# A nanobody against Simiduia CheC

The starting design is a nanobody set against a mostly helical face of the chemotaxis protein CheC from Simiduia. The complexes are computer models, and every binding outcome is a prediction drawn from them.

Target: MSYPLPFSETHRDCLQEVANVAMGAAAESLADYVGGFVELPIPVIRYLAPNQLYEGLIEQHGECQVSAGVQAFAGENGAAYAMVVVSDESLLALAKARQLTLDDLEVEQNLVRALTATITETCLTMMAELSGREFTFEPLFIAGMHEPLANLHLDDLVSLDFVTSVEICYTLENSPFACDLLLLFPETLNQPLLDLLDQILAQ

Starting binder: DVQLQASGGGSVQAGGSLRLSCVASQNIFSTSANGWYRQVPGSQRERVALIFRAIPNYAGSVEGRFTISRDNAKNSIYLQMNNLKPEDSAVYYCRAVNRGSYWGQGTQVTVSS

Here is the predicted structure of the unmutated complex.
Amino acid sequence: MSYPLPFSETHRDCLQEVANVAMGAAAESLADYVGGFVELPIPVIRYLAPNQLYEGLIEQHGECQVSAGVQAFAGENGAAYAMVVVSDESLLALAKARQLTLDDLEVEQNLVRALTATITETCLTMMAELSGREFTFEPLFIAGMHEPLANLHLDDLVSLDFVTSVEICYTLENSPFACDLLLLFPETLNQPLLDLLDQILAQ
Amino acid sequence: DVQLQASGGGSVQAGGSLRLSCVASQNIFSTSANGWYRQVPGSQRERVALIFRAIPNYAGSVEGRFTISRDNAKNSIYLQMNNLKPEDSAVYYCRAVNRGSYWGQGTQVTVSS
């Protein structure tokens, strides 16, 4: 369960529209990267306490070990995060699609970085273009490799009471591959996000 | 399903103008981000212009020379290209992005010096 969003239904719908476009564009980049057909569910927007960040991921990954890459991005008003989470089964499926052998940790880390960059570069570039903003990107980092979800310490990532999350689970037809993309906007960004949505709505 | 049909390409001297059109078989442009991309053989497609609601965004190389517009009543988007340069020669593709991405077949633009 999530808390009520700290902005109006009109703002929520606008954010949904932005998410649909940006995450849909990222799905196309993912499809090209893996060489498959990516299904397009509707992105989910939630307002969560830090201890609730795992709830959506549990349904997708259960007790499986996961790996995660994180791309921090910043505007004038502070940083938000884009995180890609993939199970061990999905990472193996991806390696096979890329004709790679997972024979050491460095190869696996590079594959997670490449997957994360493929998704986040397109998603975040599209968001910037849709909003007329420019983002700066910090170096992408690995939040965890082959770990239970609890060991990712997602609440440390944002260090906040609440976060607006926008999340989607990408799946491929005829493949066990799936991965999650989460956009995490810390509570300090609530007013900047509202201002951005007001700009889009004024059009 | 949804079909995008690009047209309006051709040959023109440097400094000239062209107007590209893209018509959709369904009303898709009103609920999507819409754009024009271009590709030179051997290179990746690059964004030229994108419009979302009423906010346009342009590649730096074409800003001030190209204008994207949308006519929802005609299910169409346009790219007005002024002061064309030889570097603008490419196949131009229209695109509509919402929860998926739809591409037109492309129209060739050739600018001679």

Numbering runs sequentially along each chain. In the binder's CDR2, F52 rests on target E17, V18 and L130, while R53 pairs with target E17. In CDR3, R95 pairs with target E28, and V97 and R99 lie against the target around V21. Framework R47 forms a salt bridge with target E129. Each step makes replacements in the binder and is compared with the current lead, the best design so far.

## CDR3 and CDR2

Imagine a binder that differs only by R99N. How would its affinity compare? It is predicted to be far lower, so the starting design stays. R99 in CDR3 lies against target N20 and I42, and with asparagine no reliable binding pose emerges. The shorter, neutral side chain probably cannot cover the same surface.

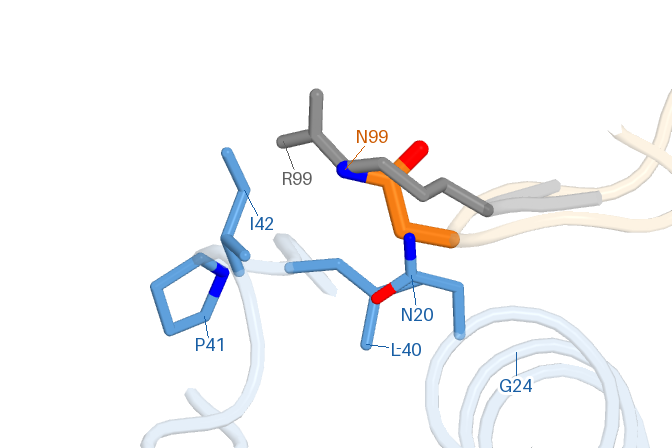
R99N beside target N20, L40 and I42, with the old side chain gray, the new one orange and target residues blue. Throughout, dashed lines are the polar contacts of just the one model drawn; a bond that most other predictions lack is treated as absent in the text.

Does R53K/V97M enhance binding? Yes, greatly in the model, and it becomes the current lead. K53 keeps the salt bridge to target E17 and also touches I200. M97 keeps target V21 and trades A25 for M126, plausibly because methionine reaches farther into nonpolar surface. Binder F52 gains target I200, while W103 loses its hydrogen bond to E28. Neither replacement can be credited alone.

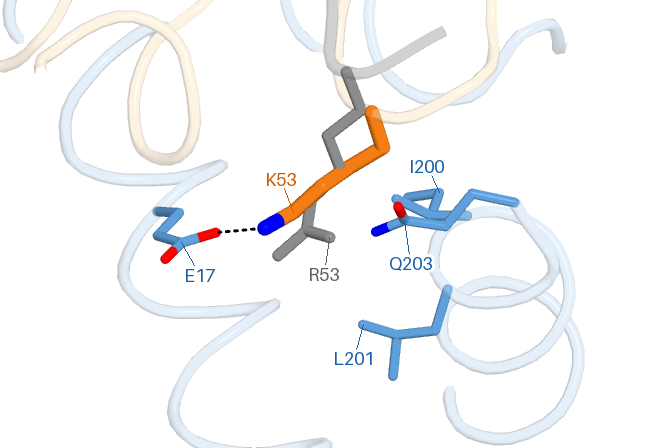
R53K near target E17, I200, L201 and Q203.

Is binding preserved, improved or reduced following K53N/R99D? It is predicted to be sharply reduced, with no dependable pose, and the pair is dropped. Asparagine cannot form K53's salt bridge to target E17. Aspartate reverses the charge of R99, which in the current lead also hydrogen-bonds to the backbone of target L40.

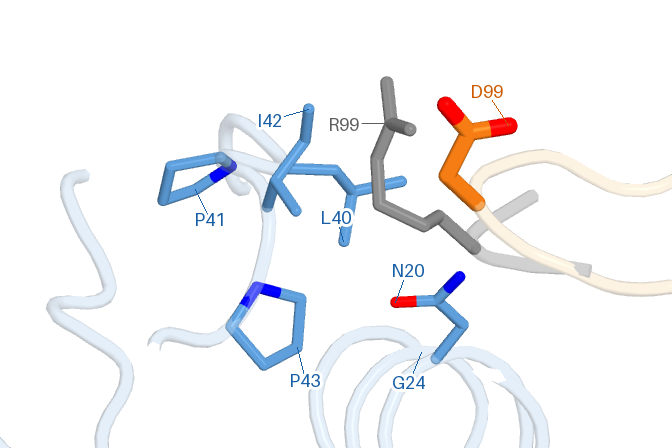
R99D laid onto the earlier design's pose, near target N20, L40 and I42.

Assuming L50F/R95T were built, would it beat the current lead? Probably not; it is predicted to fall far short and is set aside. L50 in CDR2 only grazes target M126, E129 and L130, and phenylalanine adds no firm contact. T95 gives up the salt bridge to target E28, and binder M97 comes away from V21 and M126. These losses suggest a loosened CDR3, though either replacement could be responsible.

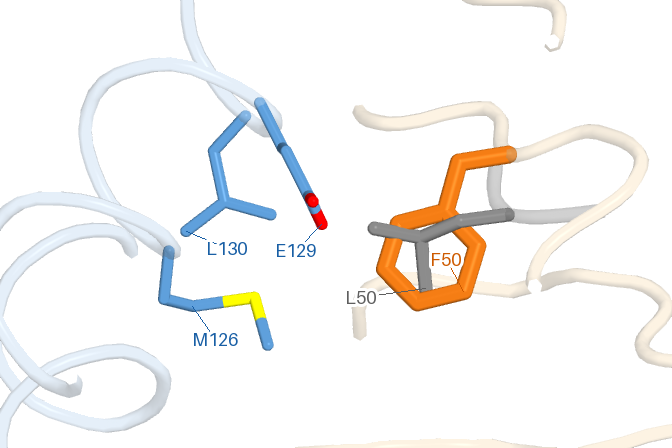
L50F beside target M126, E129 and L130.

How does F52I/R99A stack up against the current lead? It is modelled far behind, without a credible pose, and is discarded. The F52 ring spans target E17, V18, L130 and I200, a patch that isoleucine may be too small to cover. However, losing R99 was already very costly in the first step, so the ring's share is unknown.

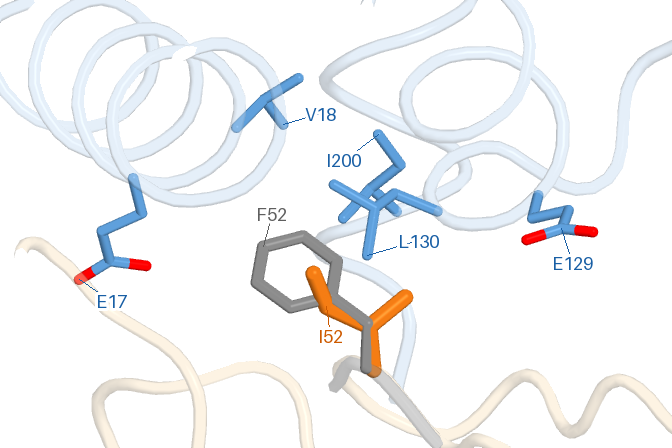
F52I laid onto the earlier design's pose, among target E17, V18, L130 and I200.

## Around target E129 and N20

After N57D/N98L, how well does this binder bind? Probably much less well, as it finds no settled pose, and the current lead stands. N57 in CDR2 hydrogen-bonds to the backbone of target E129, so aspartate would bring a negative charge near an acidic residue. N98 in CDR3 only brushes target N20 and V21, where leucine may fit awkwardly.

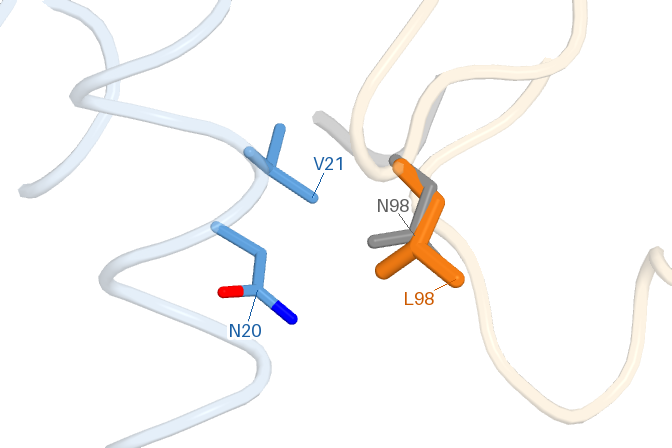
N98L laid onto the earlier design's pose, beside target N20 and V21.

Imagine a version carrying L50A/I55V. How would its affinity compare? It is predicted to be far lower, with uncertain placement, and the version is dropped. Both replacements trim nonpolar CDR2 side chains. I55 rests on target S131 and I200, and valine may not reach both. L50 makes little target contact but could help support the loop.

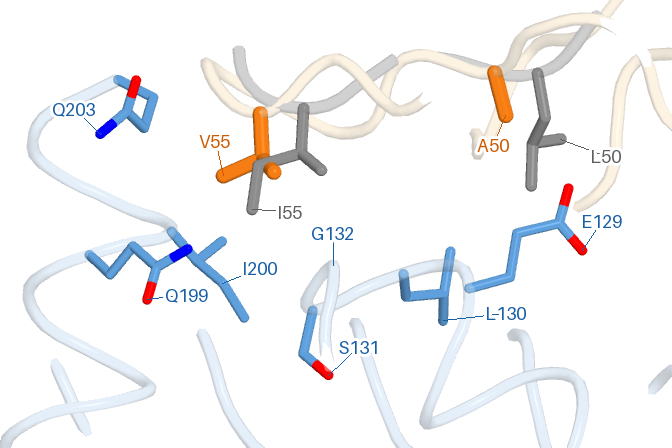
L50A/I55V near target E129, L130, S131 and I200.

Does N57R/N98S enhance binding? Yes, the model predicts a clear gain, and this becomes the current lead. R57 exchanges the backbone hydrogen bond for packing against target E129. Its positive charge plausibly suits that acidic neighbor, although no salt bridge appears. The small S98 skims target N20, V21 and G24. Their separate contributions are unresolved.

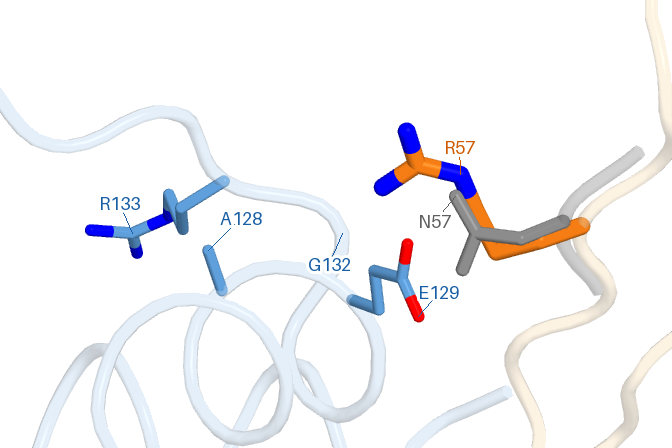
N57R beside target A128, E129, G132 and R133.

Is binding preserved, improved or reduced following S98F/R99V? It is predicted to be greatly reduced, no convincing pose forms, and the pair is left behind. Valine lacks the reach and hydrogen-bonding groups that R99 presents to target N20, I42 and L40. Phenylalanine might also crowd the target helix, but the arginine's loss could suffice.

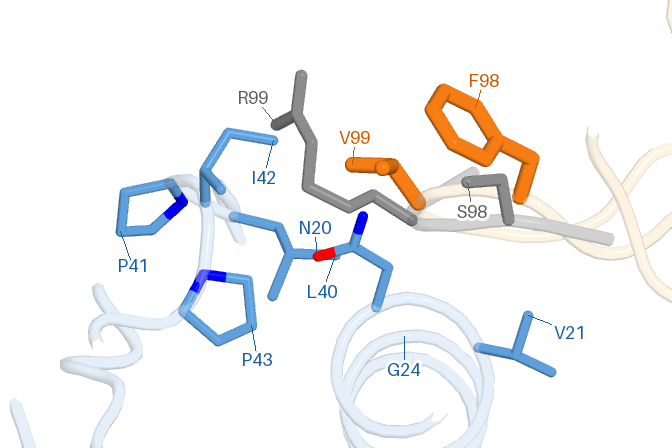
S98F/R99V near target N20, V21, G24, L40 and I42.

Assuming L50T/I55R were built, would it beat the current lead? Probably not; it is expected to fall far short, lacking a reliable pose, and is not kept. Threonine puts a polar group where L50 grazes target E129 and L130. Arginine puts a long, charged chain where I55 sits against target S131, G132 and I200, an uncharged patch that may suit it poorly.

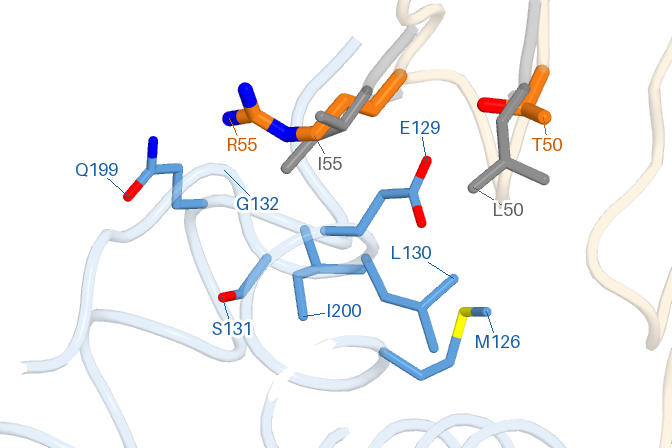
L50T/I55R near target E129, L130, S131, G132 and I200.

How does L50Y/S98W stack up against the current lead? It is predicted far behind, with no trustworthy pose, so nothing carries forward. Both positions touch the target only lightly, 50 near L130 and 98 near V21. Large rings could clash there, since light contact need not mean spare room.

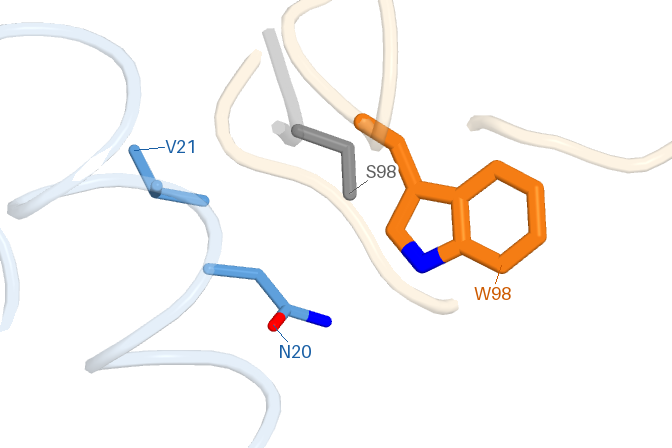
S98W laid onto the earlier design's pose, beside target N20 and V21.

## Around target I200 and E17

After P56I, how well does this binder bind? Probably better, and the variant becomes the current lead. Neither residue at this CDR2 position holds a steady target contact. Nearby, binder I55 gains target L130, and A54 shifts from target Q203 to A202. Proline restricts the backbone, so removing it may let the loop settle more favorably.

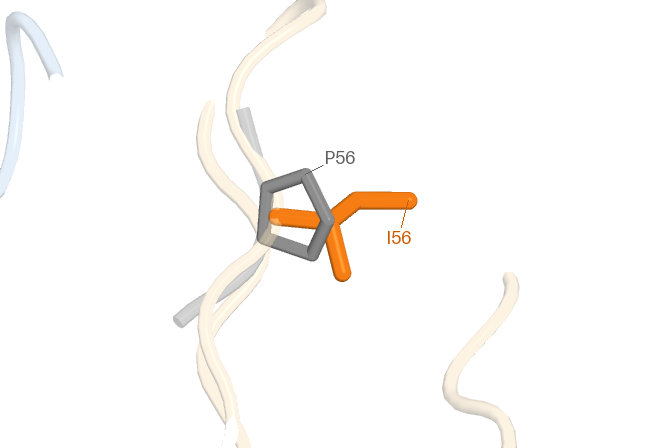
P56I, with no target residue close enough to be drawn.

Imagine a version differing only by A54I/S101R. How would its affinity compare? It is predicted to be far lower, and the current lead stays. In CDR3, S101 hardly meets target E28, whereas R101 forms a salt bridge with it and a hydrogen bond to the G24 backbone. Binder R57 also trades packing for a salt bridge with target E129. Yet I54, though touching target I200, A202 and Q203, lacks alanine's backbone hydrogen bond to I200, and binder I55 loses S131 and I200. Disturbed CDR2 seating may outweigh the new charge pairs.

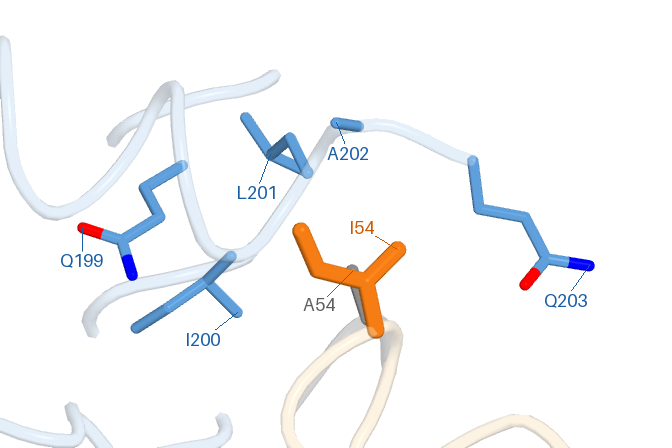
A54I beside target Q199, I200, A202 and Q203.

Does K53R/M97V enhance binding? No, this return to the starting residues is predicted to reduce it greatly and is not adopted. R53 keeps lysine's contacts with target E17 and I200, while V97 trades target M126 for A25. Binder S101 and W103 gain hydrogen bonds to target E28, but I55 loses S131 and R57 loses its packing on E129. The contacts point toward methionine's reach, though the two replacements remain unseparated.

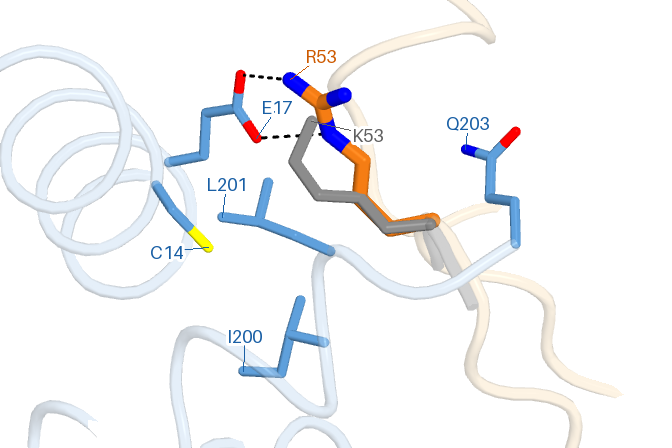
K53R near target C14, E17, I200 and L201.

Is binding preserved, improved or reduced following T31S? It is predicted to be about preserved, and the current lead keeps T31. Both residues at this CDR1 position rest against target E17, suggesting that threonine's extra methyl group adds little.

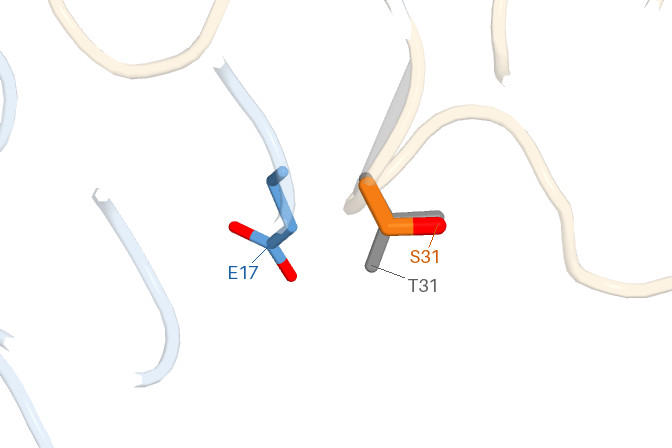
T31S beside target E17.

## What this target wants

The best design carries R53K/P56I/N57R/V97M/N98S and is predicted to bind far better than the start, with a confidently modelled interface.

Its sequence: DVQLQASGGGSVQAGGSLRLSCVASQNIFSTSANGWYRQVPGSQRERVALIFKAIIRYAGSVEGRFTISRDNAKNSIYLQMNNLKPEDSAVYYCRAMSRGSYWGQGTQVTVSS

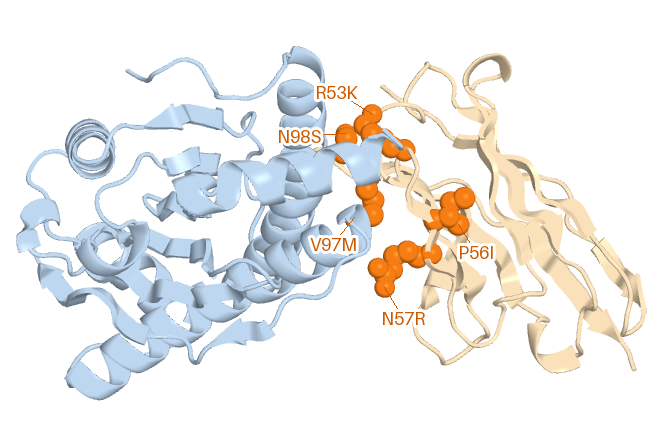
The whole final complex, with the target pale blue, the binder pale orange and side chains that differ from the start as orange spheres.

The predictions favor a nonpolar center flanked by positive charges. Binder F52, I55 and M97 together cover target V18, V21, M126, L130 and I200, with A33 also on V21. Binder K53 pairs with target E17, R95 with E28 and R47 with E129, against which R57 also rests. R99 reaches target N20, I42 and the L40 backbone, and every variant lacking it fares far worse.

They also favor isoleucine over proline at binder position 56, and accept threonine or serine at 31. With less certainty, because these replacements came in pairs, they favor keeping L50 and small residues at 54 and 98. The modelled results argue against shortening R99, placing an acid near target E129, or adding salt bridges at the expense of CDR2's fit against target I200.